# Refining an antibody against the glycine cleavage system H protein

The target was the lipoyl-binding domain of this *Mycobacterium tuberculosis* protein: TVRVGITDYAQSALGDVVFVQLPVIGTAVTAGETFGEVESTKSVSDLYAPISGKVSEVNSDLDGTPQLVNSDPYGAGWLLDIQ

The starting binder was an antibody Fv: VH: QVQLVQSGAEVKKPGSSVKVSCKASGYTFTNYRISWVRQAPGQGLEYLGYIRFKNLVANYNDKFKGRVTITADKSTSTAYMELSSLRSEDTAVYYCARSLITGPKGLFDVWGQGTMVTVSS VL: DVVMTQSPLSLPVTLGQPASISCRSSQSVVDIYGLYSLYWFQQRPGQSPRRLIYKASNRFSGVPDRFSGSGSGTDFTLKISRVEAEDVGVYYCMQGLHLIPTFGQGTKLEIK

Binder residues are marked HC (heavy chain) or LC (light chain), unmarked residues belong to the target, and numbering is sequential along each chain.

The site's strands presented acidic E37 and E39, polar Q21, and aromatic F19 and Y48. Loops supplied E33, T34, K42 and S43, and a helix added A10 and L14. No binder was made or assayed; all structures and outcomes are predictions.

## 1. HC T102→L

Let's talk about HC T102→L, in CDR-H3. It was predicted to help binding. Threonine had made a backbone hydrogen bond to T34, whereas leucine lay against T27 and F35, probably burying more nonpolar surface. The HC T30 backbone also gained a hydrogen bond to Q21. This mutant became the parent sequence.

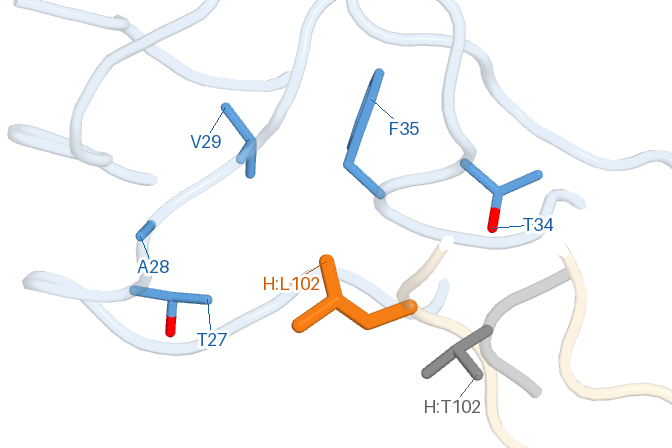
HC T102→L near T27, T34 and F35, with the old side chain gray, the new one orange and target residues blue. Here and below, any dashes link polar atoms that lie close in one sampled model; the text goes by what most predictions agree on, which may be fewer bonds.

## 2. HC N55→D, HC P104→S, LC L35→I

Adding these three changes probably weakened predicted binding. HC S104 traded proline's contact with E33 for hydrogen bonds to D46, HC D55 only grazed F19, and LC I35 still met Y48. HC R52 lost its salt bridge to E37. No single change could be blamed, and none was kept.

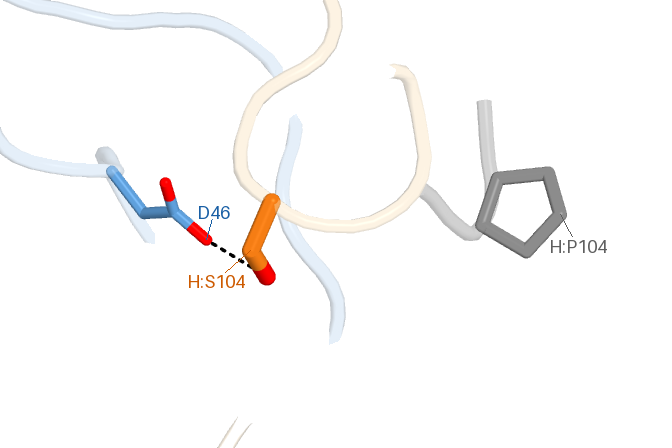
HC P104→S beside D46, with the old binder laid onto the new pose.

## 3. HC R52→M

Predicted binding after HC R52→M deteriorated sharply. This CDR-H2 arginine had rested on F19, hydrogen-bonded to Q21 and formed salt bridges with E37 and E39. The methionine mutant could not be placed reliably on the target, plausibly because a neutral side chain cannot balance those acids. Arginine stayed.

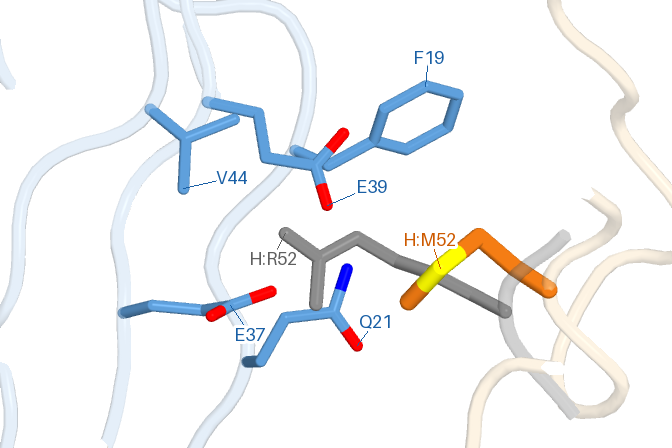
HC R52→M with F19, Q21, E37 and E39.

## 4. HC I101→M, HC P104→S, LC S37→D

Together, these changes left predicted binding about the same. HC M101 reached F19 but gave up isoleucine's backbone hydrogen bonds to T34 and G36. HC S104 again bonded to D46, and LC D37 newly brushed V44. Gains and losses may have cancelled, and the parent sequence stood.

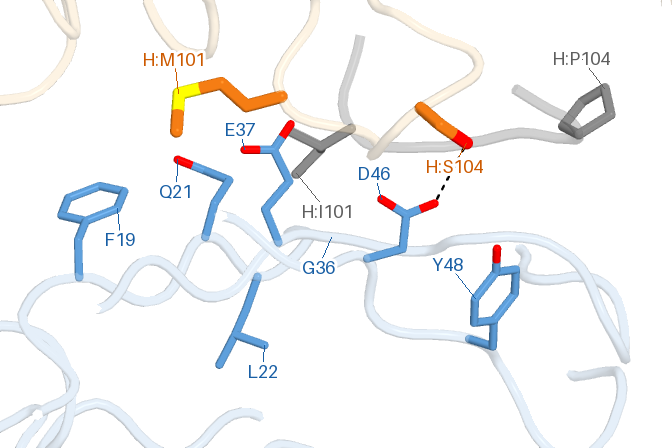
HC I101→M and HC P104→S with F19, G36 and D46.

## 5. HC I101→A, HC L102→F, HC P104→S

Adding this CDR-H3 trio made modelled binding weaker. Isoleucine had covered Q21, L22, G36 and E37, while the small alanine reached only Q21. Phenylalanine exchanged leucine's contacts with T27 and F35 for a backbone bond to T34. The lost packing probably outweighed serine's bonds to D46, and the mutant was dropped.

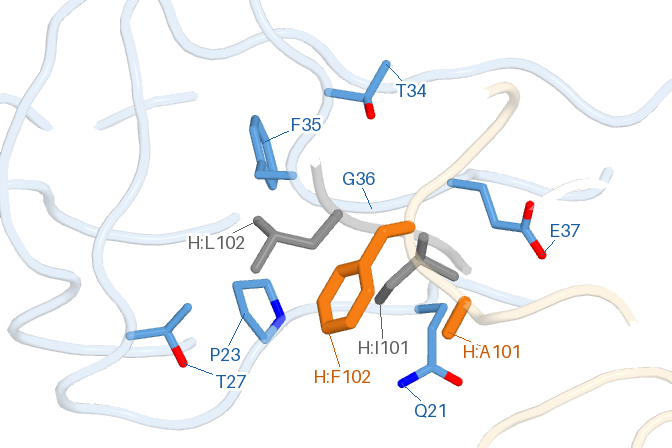
HC I101→A and HC L102→F with Q21, T27, T34 and F35.

## 6. LC L99→Q

Computed binding after LC L99→Q, in CDR-L3, deteriorated. Leucine had leaned on E39 and S43. Glutamine kept the backbone bond with K42 and added hydrogen bonds to E39 and S40, but left S43, while HC R52 lost its links to Q21 and E37. The new bonds may not have repaid the cost of stripping water from an amide. Leucine was retained.

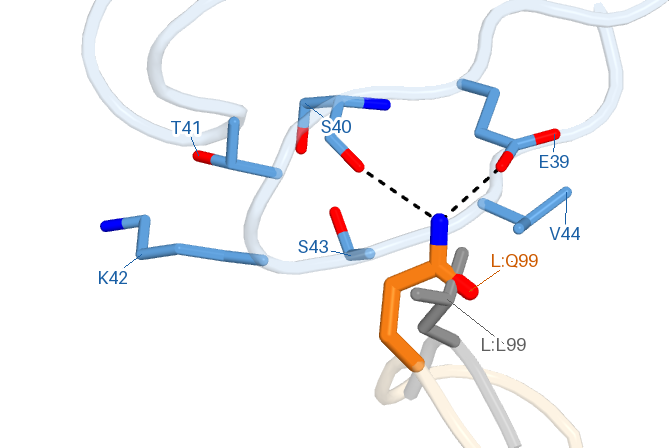
LC L99→Q with E39, S40, K42 and S43.

## 7. HC N31→I, LC I32→V, LC Y33→W

Let's talk about these three CDR1 changes. They made little difference to predicted binding. HC position 31 remained peripheral, and LC V32 touched A13 and L14 instead of A10 and L14. LC W33 kept a ring against Y48, its hydrogen bond moving from that residue's backbone to D46's. These seemingly even trades were not carried forward.

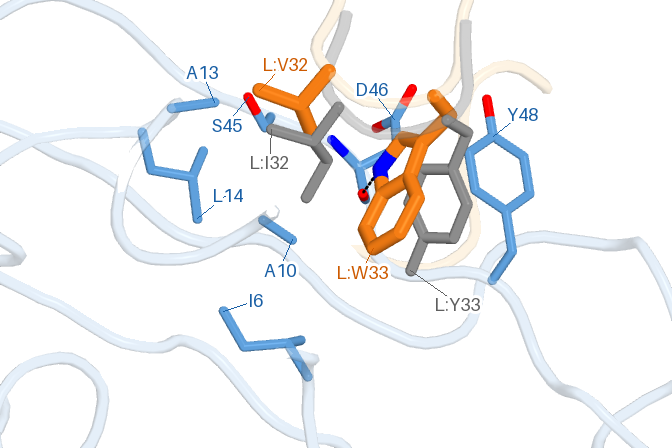
LC Y33→W and LC I32→V with A10, A13, L14, D46 and Y48.

## 8. HC P104→H

Adding HC P104→H left expected binding much the same. Histidine contacted T34 and Y48 where proline had met E33, but HC R52 and HC K54 let go of Q21, perhaps offsetting the gain. The parent sequence kept proline.

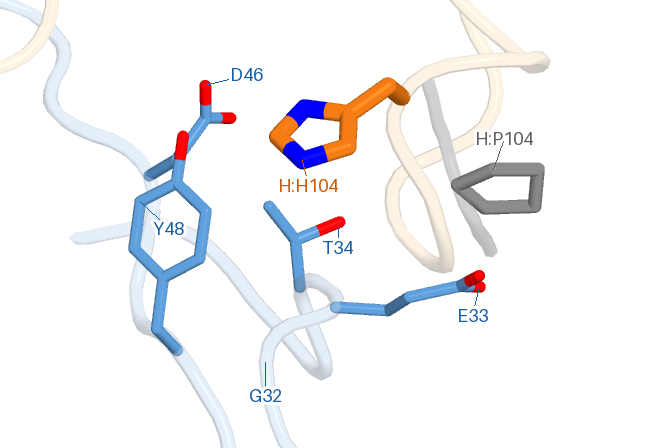
HC P104→H with E33, T34 and Y48.

## 9. HC R52→N

Modelled binding after HC R52→N deteriorated greatly. The shorter, neutral asparagine still touched F19 but lost the salt bridges and the bond to Q21. Like the methionine result, this suggested a need for arginine's charge and reach. The change was discarded.

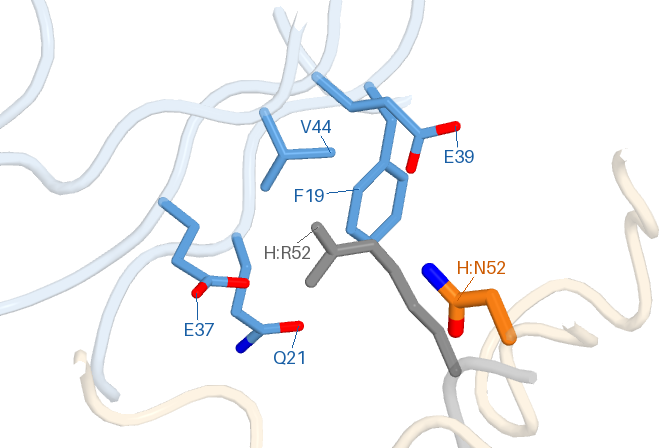
HC R52→N with F19, Q21, E37 and E39.

## 10. HC N55→D, HC I101→M, LC H98→F

This combination helped predicted binding. HC M101 settled on F19 and Q21, giving up isoleucine's other contacts. HC D55 stayed against F19, and LC F98, like histidine, only skimmed K42 and S43. HC R33 gained a salt bridge to E39, while HC R52 lost its bridge to E37. Fuller coverage of F19 may have helped, but both HC changes had appeared in unimproved mutants, so credit belonged to the set. It became the parent sequence.

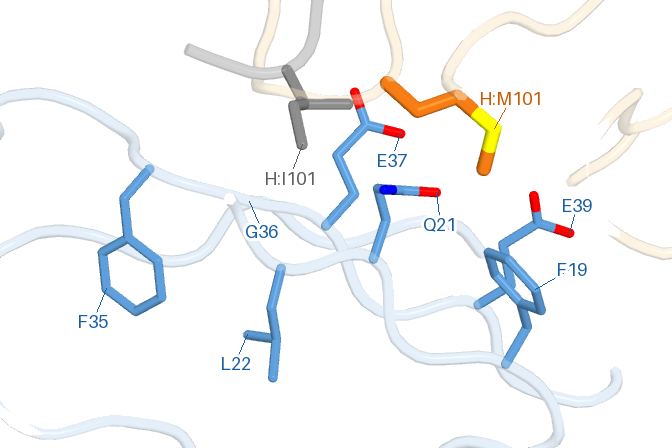
HC I101→M with F19, Q21, E37 and E39.

## 11. HC P104→S, HC F108→L, LC L35→I

Adding these changes made computed binding weaker. HC position 104 moved from touching T34 to bonding with D46, HC position 108 made no lasting contact either way, and LC I35 stayed on Y48. Elsewhere, contacts came and went, including a loss between HC D55 and F19, leaving the cause unclear. The mutant was set aside.

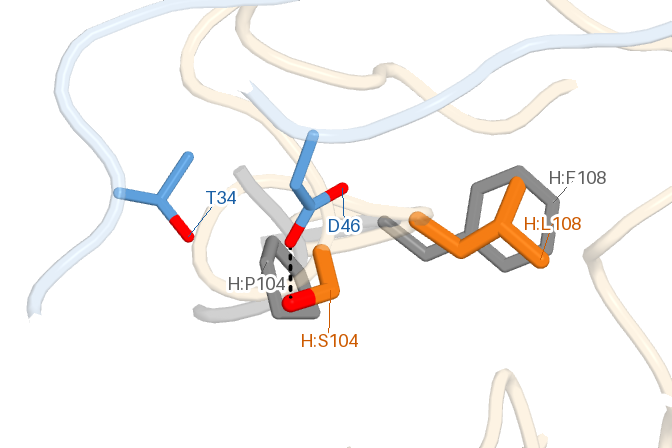
HC P104→S and HC F108→L with T34 and D46.

## 12. HC M101→A, HC L102→F, LC F98→H

Predicted binding after these changes deteriorated severely. Alanine lost methionine's contact with F19, although phenylalanine kept F35 and added P23. LC H98 remained marginal, and neighbouring LC L99 lost its backbone bond with K42. As in mutant 5, a gap left by alanine was a plausible cause, though not an isolated one. Nothing was kept.

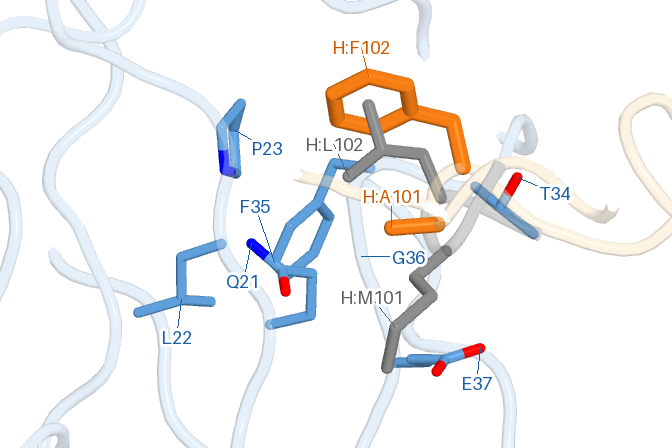
HC L102→F and HC M101→A with Q21, P23 and F35.

## 13. LC Y33→M

Let's talk about LC Y33→M. It scarcely changed modelled binding. Methionine preserved tyrosine's contact with Y48 and also reached Y9, suggesting that hydrophobic bulk sufficed without a ring. Tyrosine stayed.

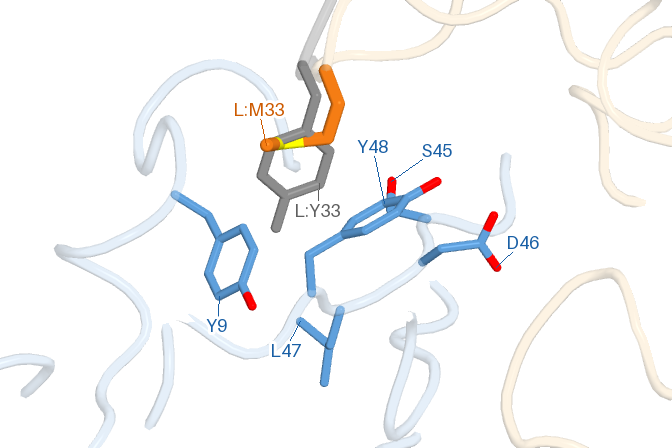
LC Y33→M with Y9 and Y48.

## 14. HC M101→L

Adding HC M101→L was expected to weaken binding. Leucine retained F19 and Q21 and added E37, but HC G103 lost its backbone bond to E37 and HC N31 its packing against Q21. Leucine's branched end may have fitted less easily than flexible methionine, which was retained.

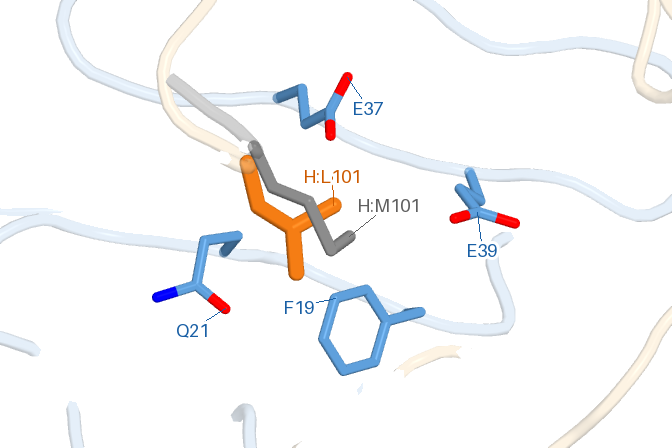
HC M101→L with F19, Q21 and E37.

## 15. LC P101→R

Predicted binding after LC P101→R improved slightly. This CDR-L3 proline had made no stable contact, and arginine only brushed V44. Added positive charge might suit the acidic site, but the contacts did not explain the gain. The change was kept.

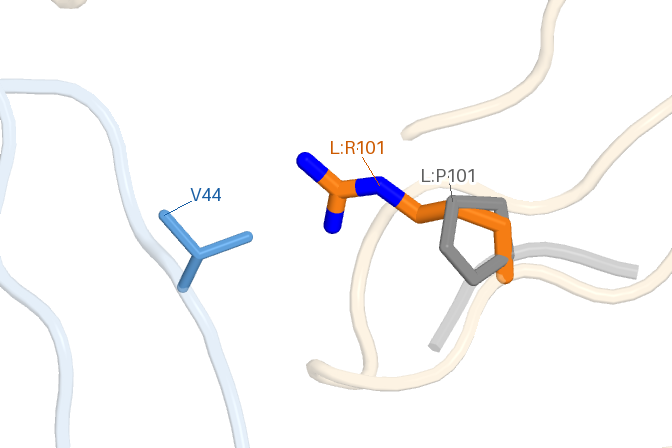
LC P101→R beside V44.

## What the target wants

Mutant 15 was the best design, predicted to bind far better than the start. It carried HC N55→D, HC I101→M, HC T102→L, LC H98→F and LC P101→R: VH: QVQLVQSGAEVKKPGSSVKVSCKASGYTFTNYRISWVRQAPGQGLEYLGYIRFKDLVANYNDKFKGRVTITADKSTSTAYMELSSLRSEDTAVYYCARSLMLGPKGLFDVWGQGTMVTVSS VL: DVVMTQSPLSLPVTLGQPASISCRSSQSVVDIYGLYSLYWFQQRPGQSPRRLIYKASNRFSGVPDRFSGSGSGTDFTLKISRVEAEDVGVYYCMQGLFLIRTFGQGTKLEIK

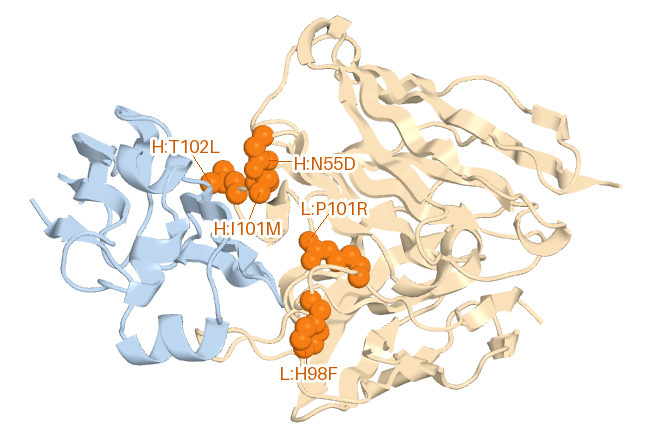
The final complex, with the target pale blue, the binder pale orange and changed side chains as orange spheres.

The predictions favored positive charge facing E37 and E39, supplied by HC R52 and HC R33. Around it they favored nonpolar side chains: methionine at HC 101 on F19 and Q21, leucine at HC 102 on F35, and leucine at LC 99 by E39 and S43. LC 33 accepted several large hydrophobic residues against Y48.

They disfavored neutral replacements at HC 52, leucine at HC 101 and glutamine at LC 99. Mutants pairing HC A101 with HC F102 also fared worse, and none containing HC S104 improved despite its bonds to D46. In these models, extra hydrogen bonds were a poorer guide than matched charge and well-fitted nonpolar contact.